User: How does a nanobody grip a surface where greasy loops sit among acidic side chains, covering the first without leaving the second short of partners? The target is (3R)-3-hydroxyacyl-CoA dehydrogenase from hard ticks (Ixodidae).

Target sequence: MSLSGRLAVVTGGASGIGKAVCHALAALGAQVVVADINLDGATEVARSLPGSSSHTSVFLDVGYTESVEQLFAKIKESESVPVSIVVNCAGVPSLTPIVDTTDEEFDKVIQINLKGTFLVTRAAARAMMESAVADAVIVNIASILGKSGLINCSAYSASKGAVIALTKSVAQELAPHGIRCNAVLPGLTQTPMVSALSEEEEQMFVARTPLGRVGQPEEIAQAIAFLCCPSSSYVTGAALEVTGGYCM

Starting nanobody: QVQLQESGGGLVQPGGSLRLSCAASGFSIFLSEMSWVRQAPGEGREWVSSISVWLGITYYDDSVKGRFTIARDNVKNTLYLLMDSLKSDDTAVYYCTTIRYGFSFPTSIEVWGQGTQVTVSS

Modelled complex:
């Protein structure tokens, strides 16, 4: 599989799954724009990527239209290759009983996970259609919790369920333009959030996972990389579970 | 064993400043809602401030808004309360507390520190 000559934007690229995605796409020959609210972390990731010093880092707060517009304007101004791959990895968790979830907490989760995915997807679609890119791909990171829910995760689960629905609507709309749009639904994945769990909490999830372990960010990234490649040319509107069998 | 340990209290003049610390051990504060609660002599407990540690969303009682700042350091696993413009009616024992929510029915663990004394007097 090769992505040579492709320009990819990865949101949330400074850590976790997003960092692993940046590495996976760069290893396939893509030039990567590492976009994150943590610019220092994004810069460190961009410098670590294989292939060349052509990888860049950009500040991005996905929750704000102006920040998203500035990202795509900067790319259009500074890059001769049009964007043809966008991966939405930016997101925040929440863990609060529904009766204790504040409006502020709910709004923040929706703003980042749902609105942020929408804003980047909209800007990506506009850029890809304007440049008439033939093999354009958008991949959105949802969660298995968007399908199953989980106790004390109502805002998070709602936001990720909405990302699945958004993905399917966008896939239908953009297919005539040669743009594929898919969602990936990770299960328990070794990220900063999982590192904050107690051993007992982690074991509860592992016990319900047929493969019997926490997934690695690189394992999620490989599924995402497949969806970015021509080998997945017939895949659009999918909600691909990458969970080790959790909640299947 | 989950524990919270407060420190940084003391005697201060009106208008002065103090920084309280709350070190957590046996658990990570990352996914927790952390709070400061105070109790003056002969009074009930009064909520002061809270933070949703992951999201960084902060909440304050009206009596301390603009004077107190709640913060955290995830690397040190520590919660802070920066108190400025202290008044005599801020005199109290200050407690750090959290509620840990679980992923199975029905779990929550309420953890309290032992408290640190803040005295504001001339």
């Amino acid at each position: 599989m090769s992505l040579s000559g492709r320009l990819a934007v990865v949101t949330g690229g400074a850590s976790g799954i997003g960092k692993a995605v940046c590495h996976a796409l760069a290893a396939l020959g893509a030039q990567v724009v590492v976009a994150d609210i943590n610019l220092d972390g994004a810069t460190e990731v961009a410098r670590s990527l294989p292939g060349s010093s052509s990888h860049t880092s950009v500040f991005l707060d996905v929750g704000y239209t102006e920040s998203v517009e500035q990202l795509f304007a900067k790319i259009k101004e500074s890059e001769s290759v049009p964007v043809s791959i966008v991966v939405n990895c930016a997101g925040v968790p929440s863990l609060t009983p529904i009766v204790d979830t504040t409006d502020e907490e709910f709004d923040k989760v929706i703003q980042i996970n749902l609105k942020g995915t929408f804003l980047v997807t909209r800007a990506a679609a506009r850029a890809m259609m304007e440049s008439a890119v033939a093999d354009a791909v958008i991949v959105n990171i949802a969660s298995i919790l968007g399908k199953s829910g989980l106790i004390n995760c109502s805002a998070y689960s709602a936001s990720k369920g909405a990302v699945i629905a958004l993905t399917k609507s966008v896939a239908q709309e953009l297919a005539p333009h040669g743009i594929r749009c898919n969602a990936v639904l990770p299960g328990l994945t070794q990220t900063p959030m999982v590192s904050a769990l107690s051993e007992e909490e982690e074991q509860m999830f592992v016990a319900r996972t047929p493969l019997g372990r926490v997934g690695q960010p690189e394992e999620i990234a490989q599924a995402i990389a497949f969806l970015c490649c021509p080998s997945s040319s017939y895949v659009t509107g999918a909600a691909l579970e990458v969970t080790g069998g959790y909640c299947m | 064993q989950v524990q919270l340990q407060e420190s940084g209290g003391g005697l201060v003049q009106p208008g002065g400043s103090l920084r309280l610390s709350c070190a957590a051990s046996g658990f990570s504060i990352f996914l927790s809602e952390m709070s400061w609660v105070r109790q003056a002599p002969g009074e009930g407990r009064e909520w002061v401030s809270s933070i949703s540690v992951w999201l960084g969303i902060t909440y304050y009682d009206d009596s301390v808004k603009g004077r107190f700042t709640i913060a955290r350091d995830n690397v040190k696993n520590t919660l802070y309360l920066l108190m400025d413009s202290l008044k005599s009616d801020d005199t109290a024992v200050y407690y750090c507390t959290t509620i840990r929510y679980g992923f199975s029915f029905p779990t929550s663990i309420e953890v309290w520190g032992q408290g640190t004394q803040v005295t504001v007097s001339s």

Model: Burying nonpolar surface generally helps, while taking water from a charged group costs energy unless something replaces it. All structures and changes in binding here are predictions, with no measurement behind them. Numbering runs sequentially along each chain, without an antibody scheme, and each step is compared with the working design, the best so far.

User: What does S104G do in the binder's CDR3?

Model: It comes out far ahead in the prediction and becomes the working design. Serine only grazes target I151 and M204, whereas glycine makes a backbone-to-backbone hydrogen bond with I151. Binder F103 and F105 gain backbone hydrogen bonds to target E201 and N152, respectively, and F105 meets target M204. Removing the side chain probably lets the loop settle closer.

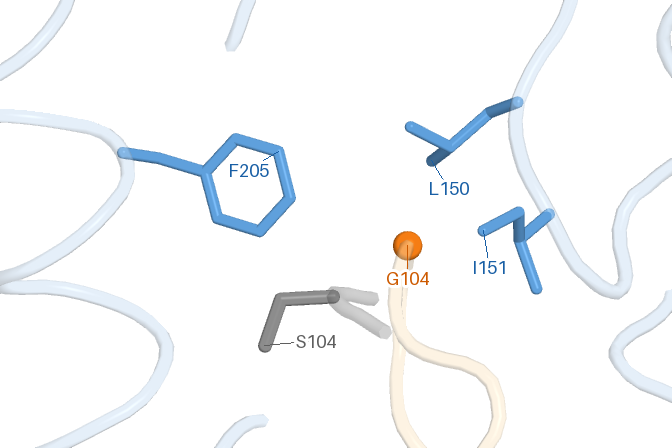
S104G near target L150, I151 and F205, with the old binder laid onto the new pose, the old side chain gray, the new residue orange and the target blue. Dashes in these pictures mark polar contacts in a single prediction; a bond that most other predictions lack is treated as absent in the text.

User: And Y101K in the same loop?

Model: The prediction puts it far behind. Tyrosine lies against target L95, T96 and P97 and hydrogen-bonds to D100. Lysine touches P97 and N152, with no salt bridge to D100. A flexible, charged chain seems a poor replacement for a flat ring on this patch.

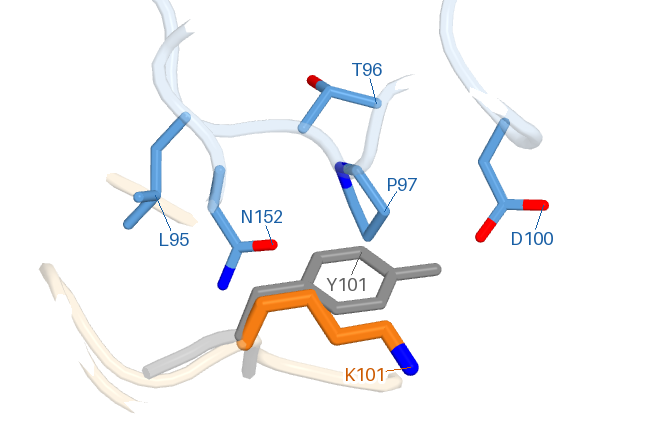
Y101K with target L95, T96, P97, D100 and N152.

User: What about the opposite charge, Y101D?

Model: That also falls far behind, so Y101 stays. The variant cannot be placed reliably on the target, leaving no contacts to interpret. Plausibly, aspartate gives up the ring's packing while bringing a negative charge near target D100.

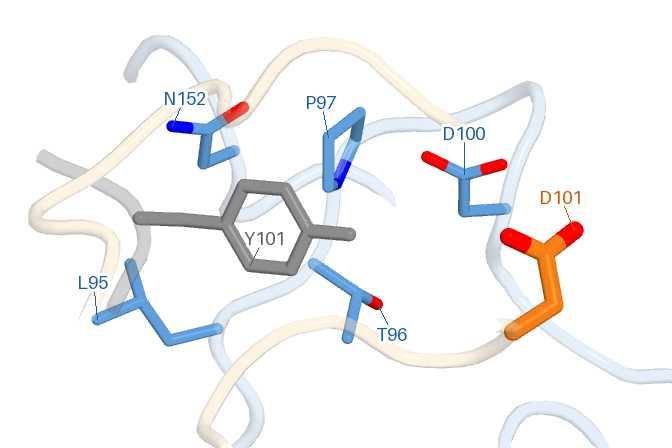
Y101D laid onto the earlier design's pose, with target L95, T96, P97, D100 and N152.

User: How does W54Y fare in CDR2?

Model: It comes out behind in the prediction. Tryptophan rests on target V92 and P93, tyrosine only on P93. Binder F30 and L31 also lose touch with target M193 and L95, respectively, although binder E33 no longer sits close to the like charge of target E105. The cost may lie in this wider rearrangement more than in ring size.

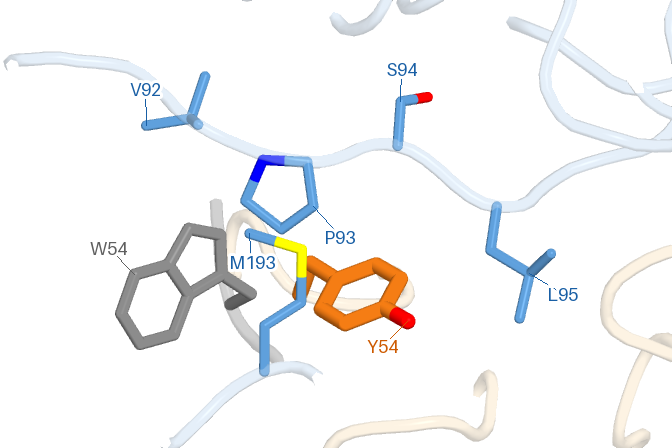
W54Y with target V92, P93, S94, L95 and M193.

User: What happens with E33R in CDR1?

Model: This substitution comes out ahead and is carried forward. Glutamate touches target T96 but sits near the negative E105. Arginine forms a salt bridge with E105 and a hydrogen bond to the backbone of target D100. Binder S52 now also touches and hydrogen-bonds to E105. Turning repulsion into attraction likely explains the gain.

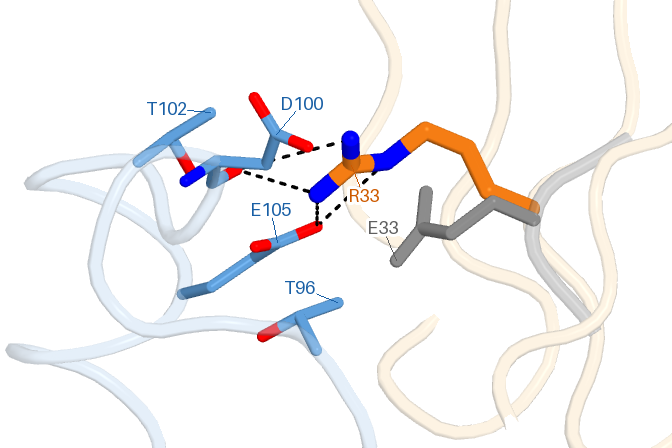
E33R with target T96, D100, T102 and E105.

User: And F105L in CDR3?

Model: The prediction has it about level, so F105 remains. Both residues hydrogen-bond through their backbone to target N152, while side-chain contact shifts from target E201 to M204. The ring appears dispensable here.

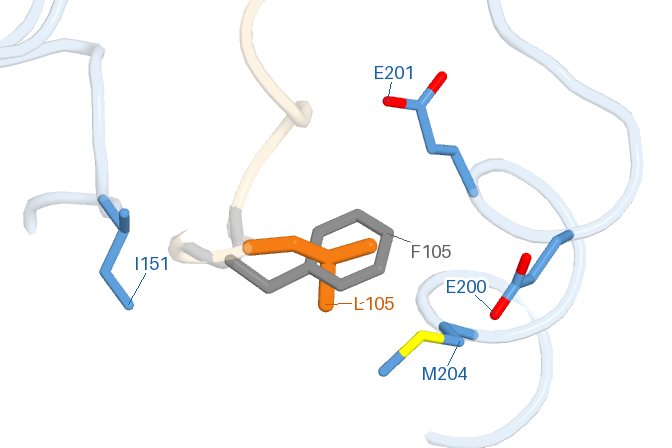
F105L with target I151, E200, E201 and M204.

User: Back in CDR2, what does W54S do?

Model: It moves ahead in the prediction and joins the working design. Going into this step, tryptophan hydrogen-bonds to the backbone of target P93 and lies against P93, S94 and T96. Serine keeps the bond and the P93 contact with much less bulk. Tyrosine lacks that bond, so a compact donor may fit best, though the contacts alone do not explain the gain.

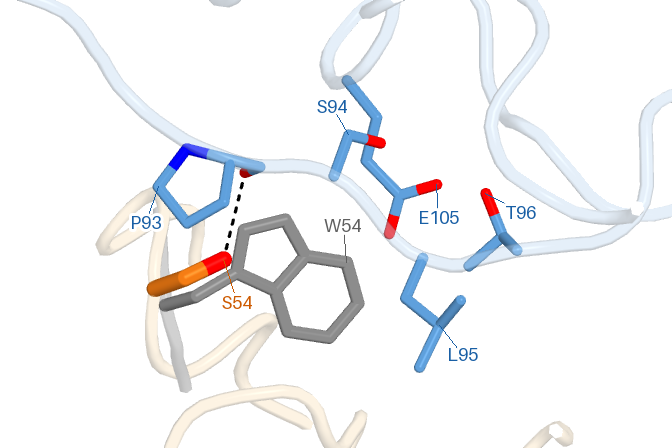
W54S with target P93, S94, L95, T96 and E105.

User: What comes of G104L?

Model: It lands behind. Leucine reaches target M204, F205 and R208, and binder P106 meets target I151, but glycine's backbone bond to I151 disappears. So do the hydrogen bonds from binder F105 to target N152 and binder S52 to target E105, along with binder Y101's contact with target T96. The added packing apparently cannot repay those losses.

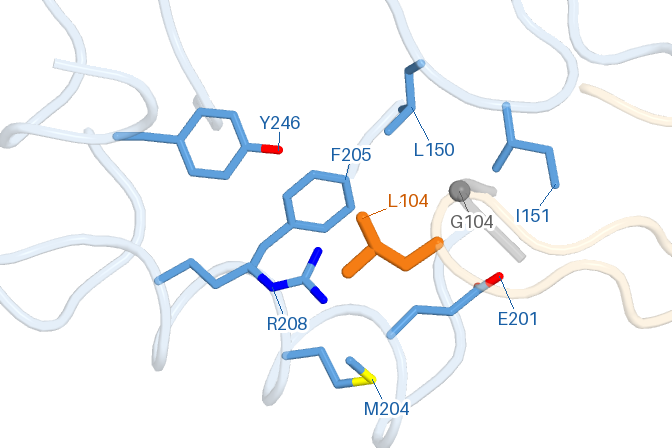
G104L with target L150, I151, E201, M204, F205, R208 and Y246.

User: How about F103I next door?

Model: The two finish roughly even, and F103 is retained. Phenylalanine occupies a largely nonpolar pocket lined by target L95, L150, C153, M193, L197, E201 and F205. Isoleucine gives up L150, C153 and M193 but keeps the rest, including the backbone hydrogen bond to E201. A smaller hydrophobic group seems sufficient.

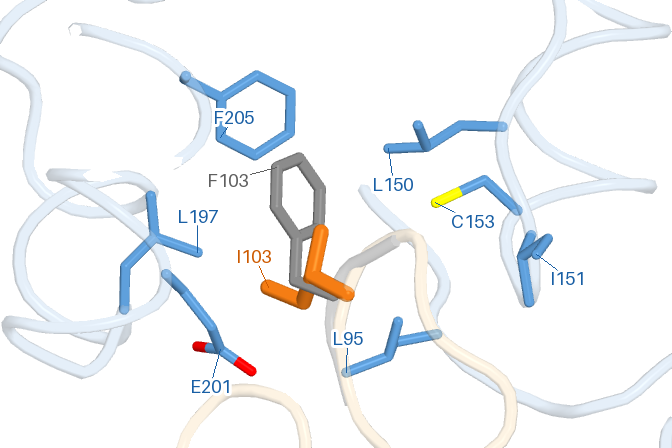
F103I with target L95, L150, I151, C153, L197, E201 and F205.

User: What does Y101F change?

Model: It ties, near enough, in the prediction, so tyrosine stays. Phenylalanine loses the hydrogen bond to target D100 and the contact with L95 but still covers T96 and P97. Set beside lysine and aspartate, this suggests that the ring matters more than its hydroxyl.

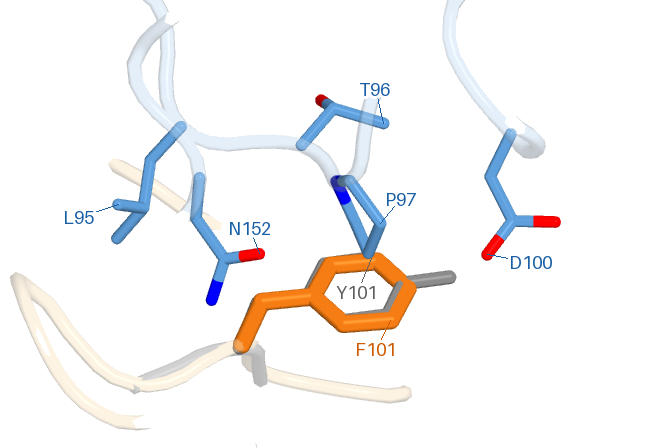
Y101F with target L95, T96, P97, D100 and N152.

User: And G104W?

Model: This one trails the working design. Tryptophan spreads across target L150, M204, F205, R208 and Y246 but lacks the backbone bond to I151. Binder F105 loses its bond to target N152 and its contact with E201, and binder S52 loses its bond to target E105. As with leucine, bulk seems to disturb the loop's backbone fit.

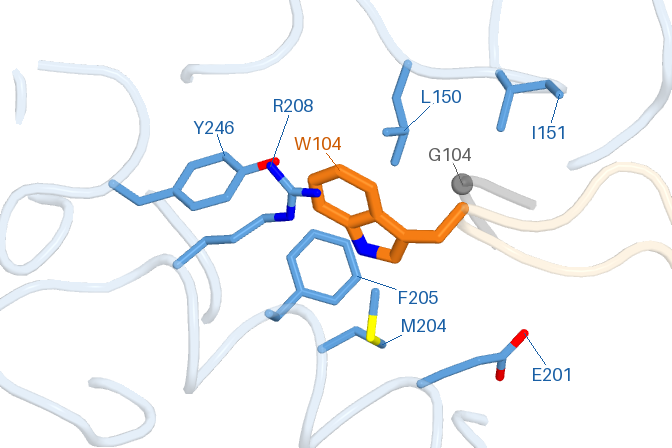
G104W with target L150, I151, E201, M204, F205, R208 and Y246.

User: Where does S52G in CDR2 end up?

Model: Far behind in the prediction. Serine touches and hydrogen-bonds to target E105, while glycine makes no lasting contact. Binder L55 also comes away from target E105 and V109. The hydroxyl probably satisfies the carboxylate and helps position CDR2, and glycine's flexibility may loosen the loop further.

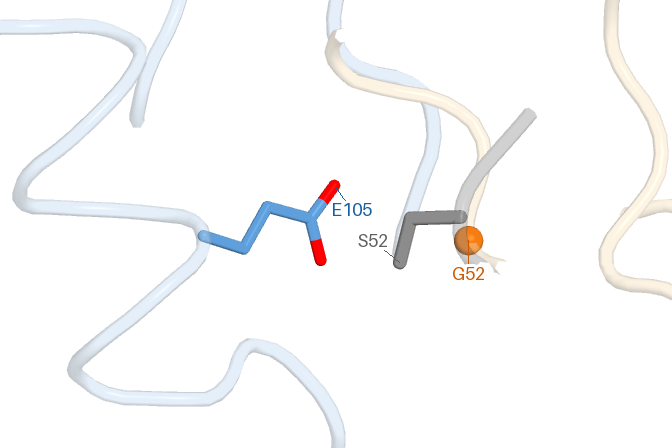
S52G with target E105.

User: What about G102S in CDR3?

Model: The predicted result is essentially unchanged, and G102 stays. Either residue hydrogen-bonds through its backbone to target N152. There appears to be room for a small side chain, but serine adds no contact.

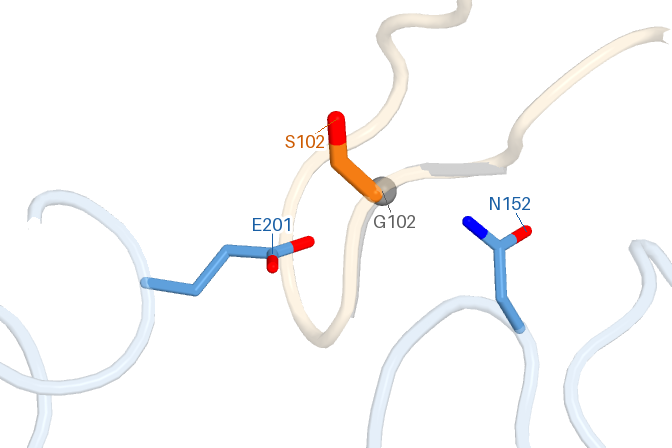
G102S with target N152 and E201.

User: How does F103N do?

Model: It comes out behind. Asparagine keeps the backbone bond to target E201 and touches L95, L197 and F205, but no longer packs against L150, C153, M193 or E201. Target E201 also loses its salt bridge with binder R100 and its contact with binder F105. Since isoleucine is smaller than phenylalanine and holds level, polarity in a greasy pocket is a likelier cause than size.

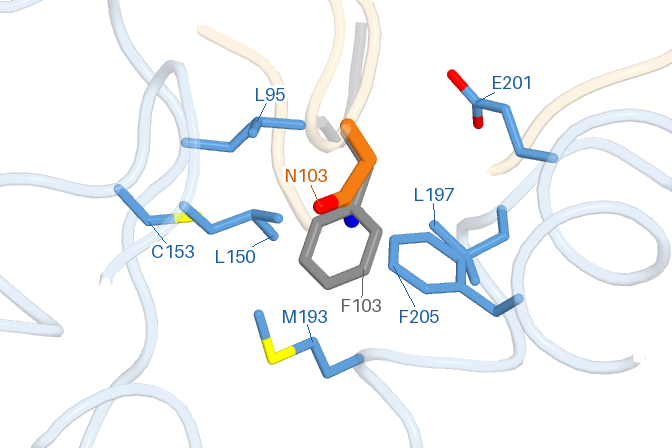
F103N with target L95, L150, C153, M193, L197, E201 and F205.

User: What does F105L do now that the binder carries S54?

Model: Again it draws about level and is not adopted. Here phenylalanine touches target E201 and M204, and leucine keeps M204 and the backbone bond to N152. That bond may matter more than the side chain's exact shape.

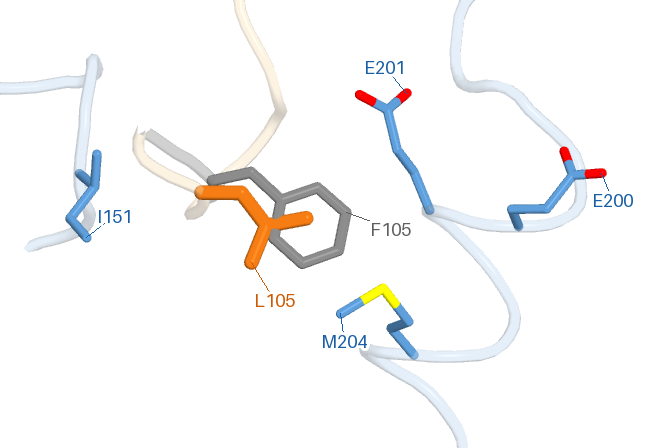
F105L with target I151, E200, E201 and M204.

User: And G104V?

Model: The prediction places it behind. Valine contacts target E201, M204 and F205 in place of the backbone bond to I151. The salt bridge from binder R100 to target E201 goes, and binder S28 and F30 lose target A196 and M193, respectively. Serine, leucine, tryptophan and valine all lack the I151 bond, suggesting that it needs glycine's small size or backbone freedom.

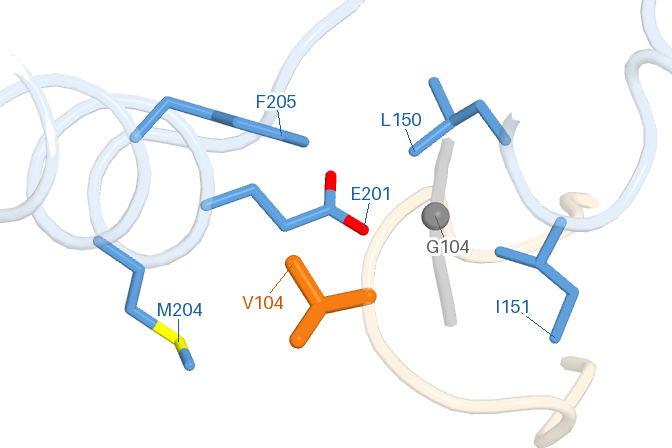
G104V with target L150, I151, E201, M204 and F205.

User: What does F30Y do in CDR1?

Model: It comes out neither ahead nor behind, so F30 stays. Both rings rest on target P93, P192, M193 and A196, and the added hydroxyl finds no evident partner.

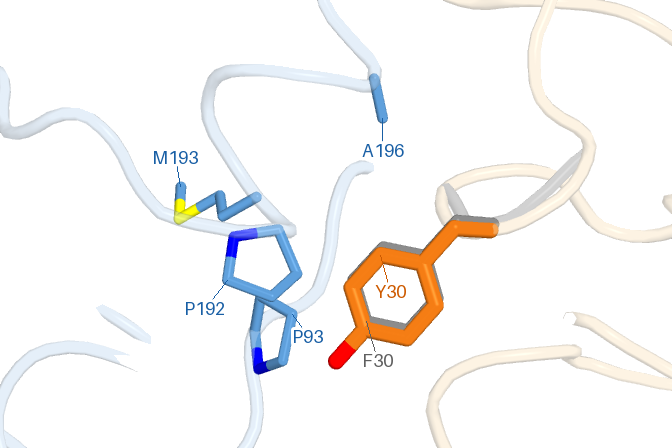
F30Y with target P93, P192, M193 and A196.

User: Which design leads overall?

Model: The one carrying S104G+E33R+W54S. It comes out far ahead of the start in the prediction, and its interface is modelled with confidence.

Final sequence: QVQLQESGGGLVQPGGSLRLSCAASGFSIFLSRMSWVRQAPGEGREWVSSISVSLGITYYDDSVKGRFTIARDNVKNTLYLLMDSLKSDDTAVYYCTTIRYGFGFPTSIEVWGQGTQVTVSS

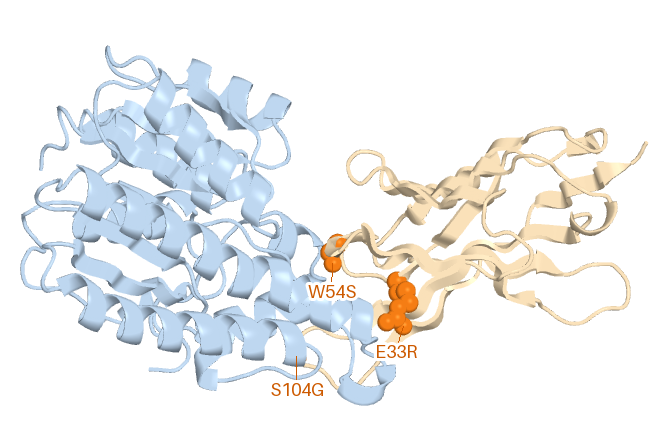
The whole final complex, with the target pale blue, the binder pale orange and the side chains that differ from the start as orange spheres.

User: So what does this target want from a binder?

Model: The predictions favor a CDR3 whose backbone, from positions 102 to 105, hydrogen-bonds to target I151, N152 and E201, with glycine at 104. They favor an aromatic ring at binder 101 over target T96 and P97, and a hydrophobic side chain at binder 103, phenylalanine or isoleucine, against target L95, L197 and F205. Binder positions 30, 102 and 105 tolerate the conservative substitutions tried.

Around target E105, they favor arginine at binder 33 and serine at 52, with another serine at 54 bonding to the backbone of target P93. Binder L31, L55, I57, Y59 and R100 also line the modelled interface, though no step tests them.

The things to avoid, by these predictions, are a side chain at binder 104, lysine or aspartate at 101, a polar residue like asparagine at 103, an acid at 33, tyrosine at 54 and loss of the hydroxyl at 52. On this surface, extra packing appears to be a poor trade for well-placed hydrogen bonds.